Substitutions in an antibody Fv modelled against an OST-HTH/LOTUS domain

Target, an OST-HTH/LOTUS domain-containing protein from Pseudomonadota (possibly one domain of it): MDEELLKLLVDAYNSVKRDERGFASLSAIGQLAGNRSSFDTRNYGFKRLSDLIEAIPNFQTERREDGRTFVKRVR

Starting Fv: VH: EVQLVESGGGLVKPGGSLRLSCAASGFTFRKSDMHWVRQAPGKGLEWVSSIHYLNGNQYYADSVKGRFTISRDNSGNSLFLQMNSLRVEDTAVYYCARTRKIIIDGLKYFILDNWGQGTLVTVSS VL: QSVLTQTPSASGTPGQRVTISCSGSRSIIEWYDIYWFQQFPGAAPQLLIYRADKRPSGVPARFSGSKSDTSASLAISGLRSEDEAHYYCAAQYNVRLKLVFGGGTKVTVL

This is the structural model for those sequences.
Amino acid sequence: MDEELLKLLVDAYNSVKRDERGFASLSAIGQLAGNRSSFDTRNYGFKRLSDLIEAIPNFQTERREDGRTFVKRVR
Amino acid sequence: EVQLVESGGGLVKPGGSLRLSCAASGFTFRKSDMHWVRQAPGKGLEWVSSIHYLNGNQYYADSVKGRFTISRDNSGNSLFLQMNSLRVEDTAVYYCARTRKIIIDGLKYFILDNWGQGTLVTVSS
Amino acid sequence: QSVLTQTPSASGTPGQRVTISCSGSRSIIEWYDIYWFQQFPGAAPQLLIYRADKRPSGVPARFSGSKSDTSASLAISGLRSEDEAHYYCAAQYNVRLKLVFGGGTKVTVL
């Protein structure tokens, strides 16, 4: 279990702007996680942050028409 | 229609080797995580090994590490399990199974949904 | 040893509700993908519940799942004789594909 990864992503999600449905920009989450640590998705075997986030059931992703990915934390 | 068909099981003596195959059809094999799960006669399900669809990383239960090797051939829609240094406690029906991504109402889920019918491996003197 | 603990058996009469529990650590129940599988004698397991509480197409509505801090539950309402089977919970850590199964629960219909 990668407890430090999960804490890092949750803390980043909680620290960025979210819309009224609870969705935050994936890029903002990634930027903040990278600023706070040596975070690199390749350490977990993923090329893209969206693929890593999608593997975690506590995050739901939504890809919008402009190609941007948004993330909501769910239980 | 999704099908997973295991083959290669049989009787082998302790210390021997077998290679299991799982032929996949009816879905995009290269986009699915693949698993081997075994079940000893009269016992429960036990995870053996998995291989990640995207990065190819291989994962093993402690009971088989160093003895078993999972691999896949995406062009041939096939999953494999090389089993070396077999022990009596490896006797089981071996299933292959898949986890796939689905999208429901714009949300993405990973679902371990399909299993083959299994191939019997018997390790006995 | 299993990191997911199921009681080994449960029983009910036709029409009753049977609940099967699957206990694990808070970390596992919170962060892993939780499944329930049904297995009839001589057959491969079949998916009943994914993501702790979701039914795939074709699974009857009398099967339902839920979870709490340290457990997941499968409920079978309106128990039928064809529900007599073994039931397994499973948890998968998708980041590194670690998969664990509970020990299974034999449901007997009286």
């Amino acid at each position: 279990m990668d407890e430090e990864l999960l804490k890092l992503l949750v803390d980043a999600y909680n620290s960025v702007k979210r819309d009224e449905r609870g969705f935050a920009s994936l890029s903002a989450i990634g930027q903040l996680a990278g600023n706070r640590s040596s975070f690199d998705t390749r350490n977990y075997g993923f090329k893209r942050l969206s693929d890593l986030i999608e593997a975690i059931p506590n995050f739901q992703t939504e890809r919008r028409e402009d190609g941007r990915t948004f993330v909501k934390r769910v239980r | 229609e999704v099908q997973l068909v295991e083959s290669g099981g049989g009787l082998v003596k302790p210390g021997g080797s077998l290679r299991l195959s799982c032929a996949a059809s009816g879905f995009t094999f290269r986009k699915s995580d693949m698993h081997w799960v075994r079940q000893a006669p009269g016992k429960g399900l036990e995870w053996v090994s998995s291989i990640h669809y995207l990065n190819g990383n291989q994962y093993y239960a402690d009971s088989v590490k160093g003895r078993f090797t999972i691999s896949r051939d995406n062009s041939g829609n096939s999953l494999f399990l090389q089993m070396n240094s077999l022990r009596v406690e490896d006797t089981a029906v071996y299933y292959c199974a898949r986890t796939r991504k689905i999208i429901i109402d714009g949300l993405k889920y990973f679902i371990l949904d399909n299993w083959g019918q299994g191939t019997l491996v018997t390790v006995s003197s | 040893q299993s990191v997911l603990t199921q009681t080994p058996s449960a029983s009910g009469t036709p029409g009753q509700r049977v609940t099967i529990s699957c206990s694990g650590s808070r970390s596992i129940i919170e962060w892993y993908d939780i499944y329930w599988f049904q297995q009839f004698p001589g057959a491969a397991p079949q998916l009943l519940i994914y993501r702790a509480d979701k039914r795939p197409s074709g699974v009857p509505a009398r099967f339902s799942g839920s979870k709490s801090d340290t457990s997941a539950s499968l409920a079978i309402s309106g128990l039928r004789s064809e529900d007599e089977a073994h039931y397994y919970c499973a948890a998968q850590y998708n980041v590194r594909l670690k998969l664990v199964f509970g020990g299974g629960t034999k449901v007997t219909v009286l």

H: and L: mark the antibody's heavy and light chains, and unprefixed residues belong to the target. Numbering is sequential along each chain. All structures and substitution effects are computed, not measured.

The site combines the target's N-terminal helix with the stretch from Y44 to Q60. Initially, CDR-H2 lies against G45 and D51, CDR-H3 against E54 and Q60, and CDR-L2 against P57. CDR-L1 and CDR-L3 cover the N-terminus and a hydrophobic patch including L6, V10, L52 and I56. Each variant is compared with its parent, the best design so far.

Variant 1. H:N55S + L:W31S + L:D33Y is predicted to diminish binding sharply. In the parent, H:N55 hydrogen-bonds to the G45 backbone, L:D33 rests on P57, and L:W31 covers M1, L6, V10, I56 and N58. The variant cannot be placed reliably. Serine could not replace the indole's broad surface, a plausible cause, although the other substitutions may contribute.

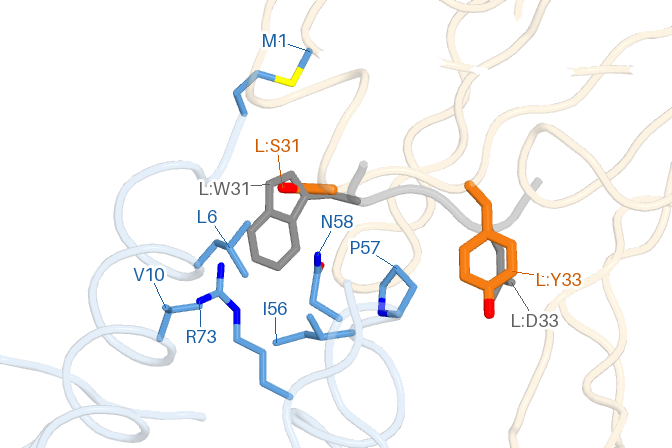
L:W31S and L:D33Y near L6, V10 and P57, with old side chains gray, new ones orange and target residues blue. Dashes in these pictures mark polar contacts in a single prediction; only those that persist from model to model count as bonds in the text.

Variant 2. H:H52W + L:W31L scores far below the parent. No dependable binding mode emerges. Leucine keeps position L:31 hydrophobic but lacks tryptophan's flat ring, while H:H52, which only grazes F46, becomes bulkier. Either lost coverage or crowding could be responsible.

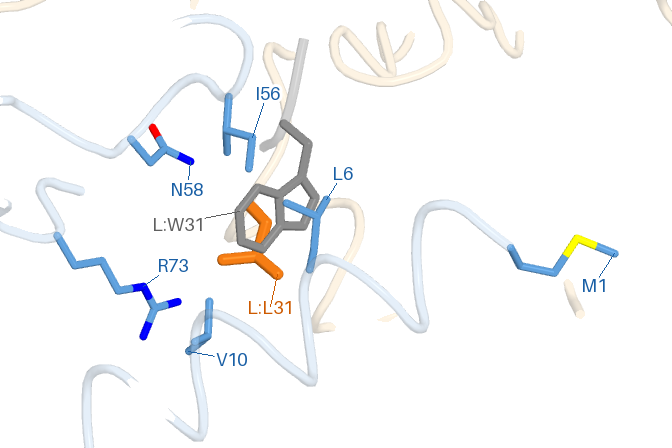
L:W31L beside M1, L6, V10 and I56.

Variant 3. With H:N57H + L:R51W + L:N94T, predicted affinity is higher. H:H57 packs against G45, which asparagine only brushed. L:W51 keeps the P57 contact and adds R75, and L:T94 retains the hydrogen bond to the A55 backbone. The Fv also shifts: H:K101 gains a bond to the E54 backbone, and H:L107 moves from Q60 to V74. The added ring packing may help, but no substitution is isolated. All three are carried forward.

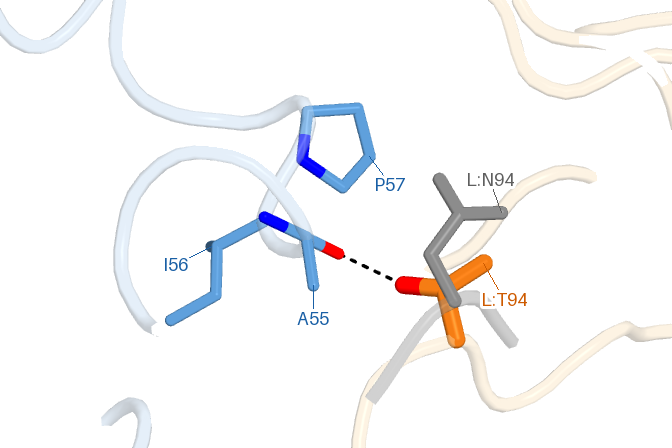
L:N94T next to A55, I56 and P57.

Variant 4. L:Y93K + L:V95M comes out far behind in the prediction. In CDR-L3, L:Y93 lay against M1, and lysine instead touches D2 without forming a salt bridge. L:V95 sat among L5, Y44, L52, A55 and I56. Methionine keeps most of these and reaches D2 and F46, but H:K101 and H:K108 each lose an interaction with E54. The longer side chain may displace the Fv at a cost to CDR-H3.

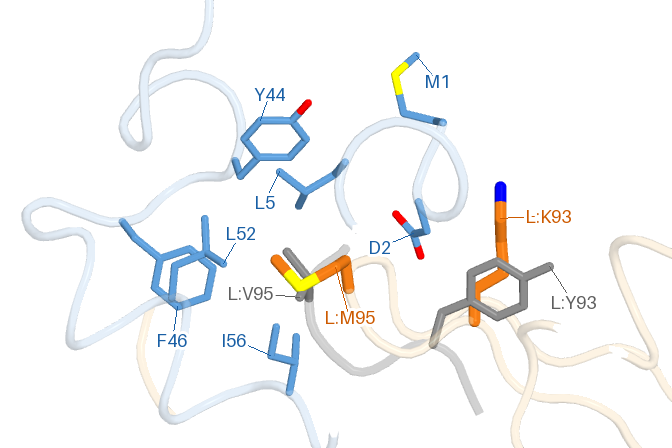
L:V95M and L:Y93K among D2, L5, Y44, L52 and I56.

Variant 5. Predicted affinity is much lower for H:K108I + L:W31Y + L:T94I. The parent's H:K108 pairs with E54 and hydrogen-bonds to the backbones of I53, I56 and F59, which suits a lysine amine and is impossible for an isoleucine side chain. L:T94I likewise removes a hydroxyl near A55, and L:W31Y shrinks the ring on L6 and K7. The variant has no reliable placement, leaving these losses unresolved.

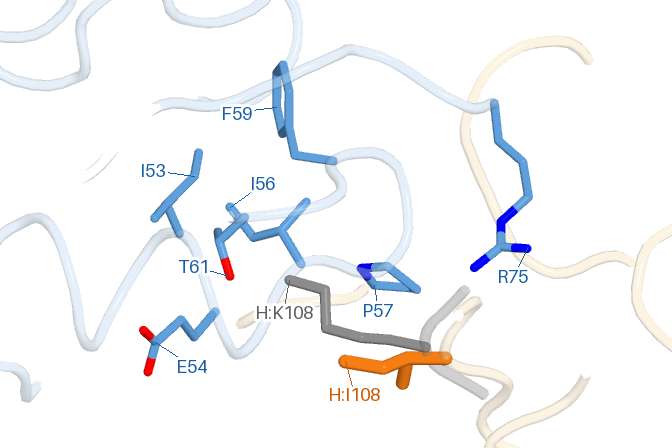
H:K108I near I53, E54, I56 and F59.

Variant 6. L:S27G + L:D33F + L:R96N is expected to diminish binding greatly. L:S27 had hydrogen-bonded to E3, while L:R96 formed a salt bridge with D2 and lay against Y44. L:D33 had no stable contact. The model leaves the variant's orientation uncertain, but glycine and the short, neutral asparagine probably weaken the hold on the acidic N-terminus.

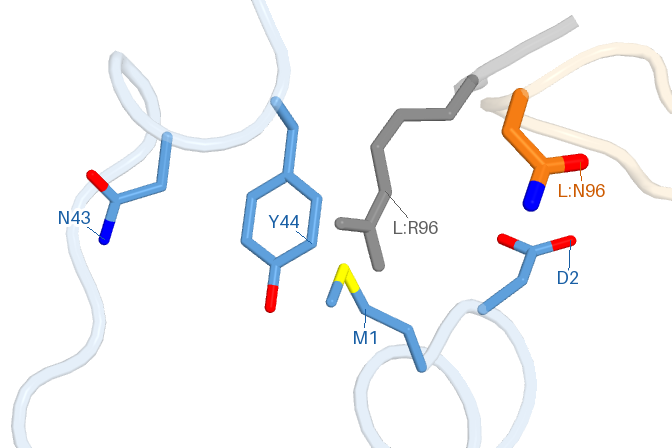
L:R96N beside D2, N43 and Y44.

Variant 7. H:K101G + H:L107G scores well below the parent, by a large margin. The substitutions remove the side chain that pairs with E54 and the one that rests on V74, and no credible complex is obtained. Two extra glycines may also make CDR-H3 more flexible and costlier to order on binding.

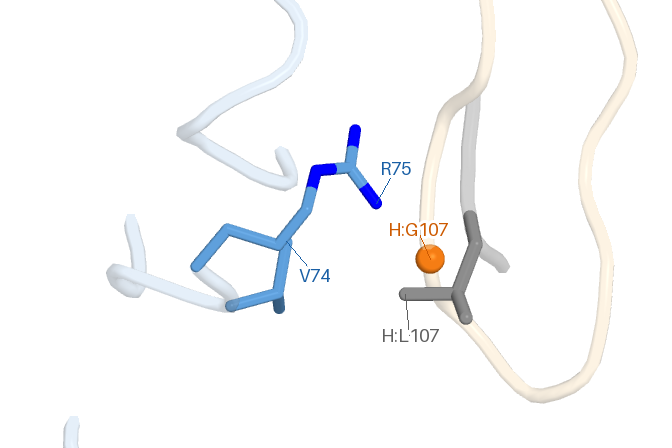
H:L107G near V74 and R75.

Variant 8. For H:Y59A + L:T94G + L:R96N, predicted affinity is far lower. H:Y59 gives up only a marginal contact with Y44. Glycine at L:94 loses the bond to the A55 backbone. L:N96 still hydrogen-bonds to D2 but lacks arginine's salt bridge and Y44 packing, suggesting that a neutral hydrogen bond is a poor substitute here.

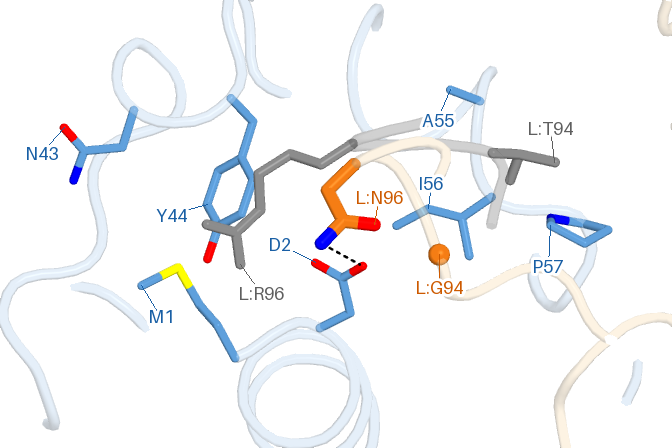
L:R96N and L:T94G with D2, Y44 and A55.

Variant 9. H:G106L + H:L107F + H:K108L falls far behind in the prediction. Three large hydrophobic residues now run through CDR-H3, and the model finds no convincing arrangement. As in variant 5, the amine that engaged E54 and nearby backbone is gone. Added bulk near Q60 and V74 could compound that loss.

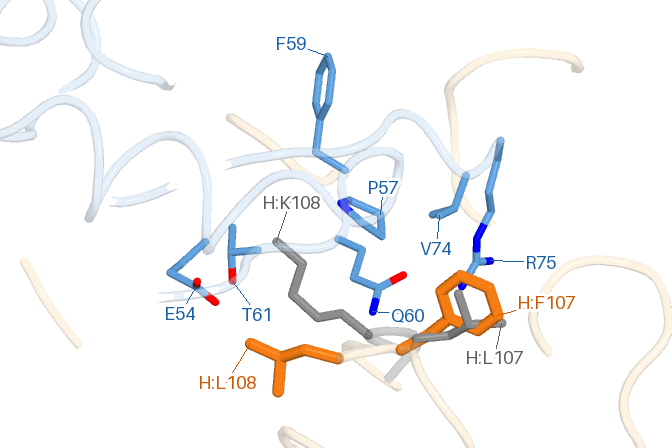
H:K108L and H:L107F near E54, F59, Q60 and V74, with the variant overlaid on the parent's pose.

Variant 10. H:L54E + H:G106P + H:L107M is predicted to diminish binding substantially. H:L54 packed against F46 and D51, so glutamate would bring like charges together. Proline restricts the loop near Q60 and removes a backbone NH, while methionine replaces the leucine on V74. These explanations remain tentative because the variant's position is undefined.

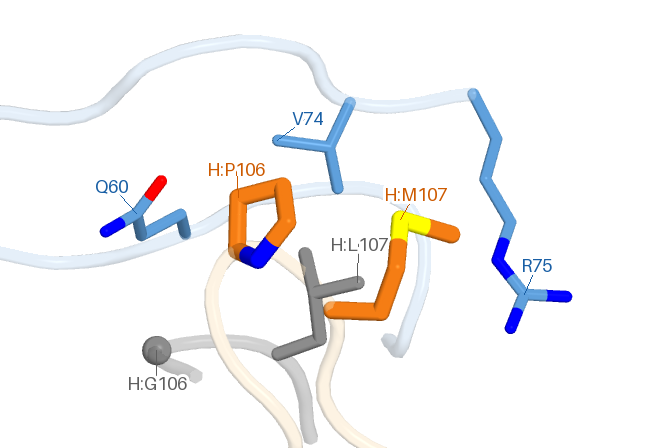
H:L107M and H:G106P beside Q60, V74 and R75.

Variant 11. H:L107I + L:K54I is predicted to boost binding. Where leucine touched V74, H:I107 packs against Q60. The H:D105 backbone now bonds to Q60, H:G106 pairs backbone to backbone with T61, and L:E30 regains a starting salt bridge with R73. In exchange, H:K108 loses its E54 salt bridge and two backbone bonds. Beta-branched isoleucine may favor an extended loop along this target strand. Position L:54 has no lasting contact before or after, so its share is unknown. Both substitutions are kept.

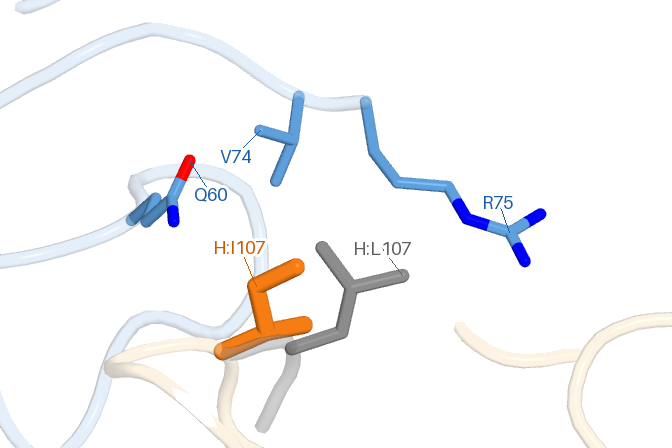
H:L107I with Q60, V74 and R75.

Variant 12. L:Y93L + L:T94Y + L:R96N scores far below the new parent. L:L93 keeps the packing on D2, and L:Y94 trades the A55 bond for contacts with D2, L6, I56 and P57. L:N96, however, scarcely reaches D2, and CDR-H3 loses its recent contacts with Q60 and T61. The extra aromatic packing apparently cannot offset these losses.

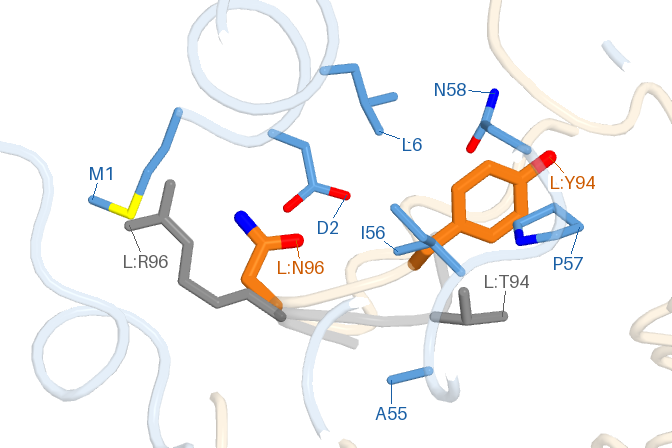
L:T94Y and L:R96N near D2, L6, I56 and P57.

Variant 13. L:I34L + L:W51R + L:T94H comes out ahead in the prediction. Arginine returns to L:51 and hydrogen-bonds to the backbones of P57 and R75, residues that tryptophan only packed against. L:H94 exchanges the A55 bond for packing on P57, and position L:34 still has no stable target contact. H:K108 recovers its bond to I56, and L:R96 adds one to the N43 backbone. Since variant 3 improved while removing this arginine, the best residue at L:51 may depend on its surroundings. All three substitutions enter the parent.

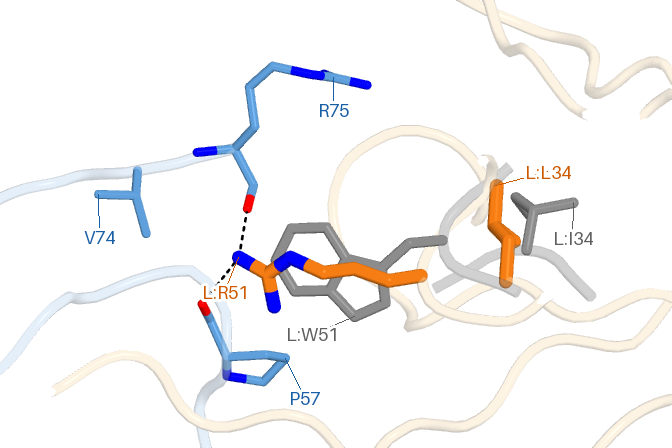
L:W51R and L:I34L near P57, V74 and R75.

Variant 14. Predicted affinity is markedly lower with H:F110W + L:R51I + L:Y93E. H:W110 adds I56 to phenylalanine's contacts with A55 and P57, but L:I51 cannot make arginine's hydrogen bonds and only skims R75. L:E93 loses tyrosine's L6 packing and its bond to D2, and sets a negative charge beside that aspartate. Repulsion and lost bonds, including those to Q60 and T61, probably outweigh the larger ring.

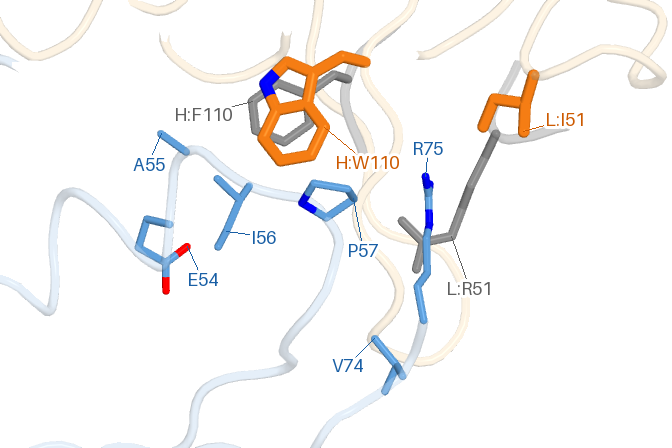
H:F110W and L:R51I around A55, I56, P57 and R75.

Variant 15. H:H57N + H:R100E + L:Q92L leaves predicted binding about unchanged. Position H:57 only brushes the G45 region with either side chain, and the other two positions have no consistent target contact. Even a charge reversal appears tolerated there. The parent is retained.

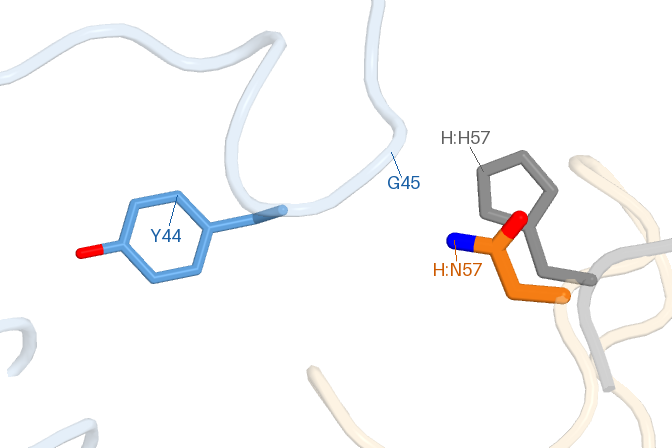
H:H57N beside Y44 and G45.

Variant 16. H:D105Q + L:S27N + L:H94W ends up far behind in the prediction. L:N27 keeps the E3 contact and adds a bond to K7, and L:W94 extends from P57 to D2, L6 and R75. But H:Q105 loses aspartate's bonds to Q60, and H:G106 detaches from T61. As in variant 12, a large ring at L:94 gains contacts while the strand pairing disappears, though the cause is not isolated.

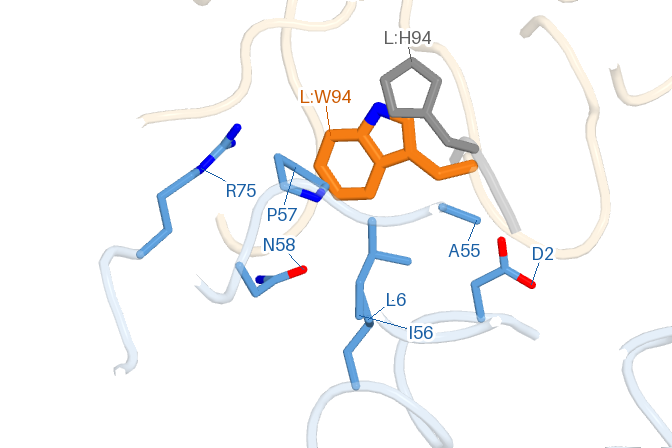
L:H94W among D2, L6, P57 and R75.

The best design overall is variant 13: VH: EVQLVESGGGLVKPGGSLRLSCAASGFTFRKSDMHWVRQAPGKGLEWVSSIHYLNGHQYYADSVKGRFTISRDNSGNSLFLQMNSLRVEDTAVYYCARTRKIIIDGIKYFILDNWGQGTLVTVSS VL: QSVLTQTPSASGTPGQRVTISCSGSRSIIEWYDLYWFQQFPGAAPQLLIYRADIRPSGVPARFSGSKSDTSASLAISGLRSEDEAHYYCAAQYHVRLKLVFGGGTKVTVL

It differs from the start by H:N57H + H:L107I + L:I34L + L:K54I + L:N94H. Its predicted affinity is much higher, and its interface is modelled with confidence.

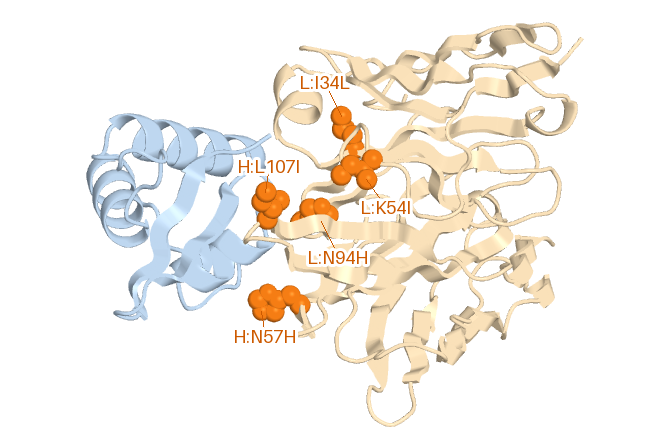
The final complex, with the target pale blue, the Fv pale orange and side chains that differ from the start as orange spheres.

Although every substitution was tested alongside others, the predictions favor a recognizable pattern. The target's acidic residues call for long cationic side chains: H:K101 pairs with E54, and L:R96 with D2. Exposed backbone calls for donors, with H:K108 bonding to I56 and F59, and L:R51 to P57 and R75. Along the Q60–T61 strand, the favored CDR-H3 has aspartate at H:105, glycine at H:106 and isoleucine at H:107.

For the hydrophobic surface, the predictions favor tryptophan at L:31 over L6 and V10, tyrosine at L:93 beside D2 and L6, and a compact valine at L:95 among L5, Y44, L52 and I56. H:F110 and the modest ring of L:H94 cover P57. They disfavor combinations that shrink L:W31, neutralize the contacting lysines or arginines, put acids near D2 or D51, or add bulk while sacrificing CDR-H3's hydrogen bonds.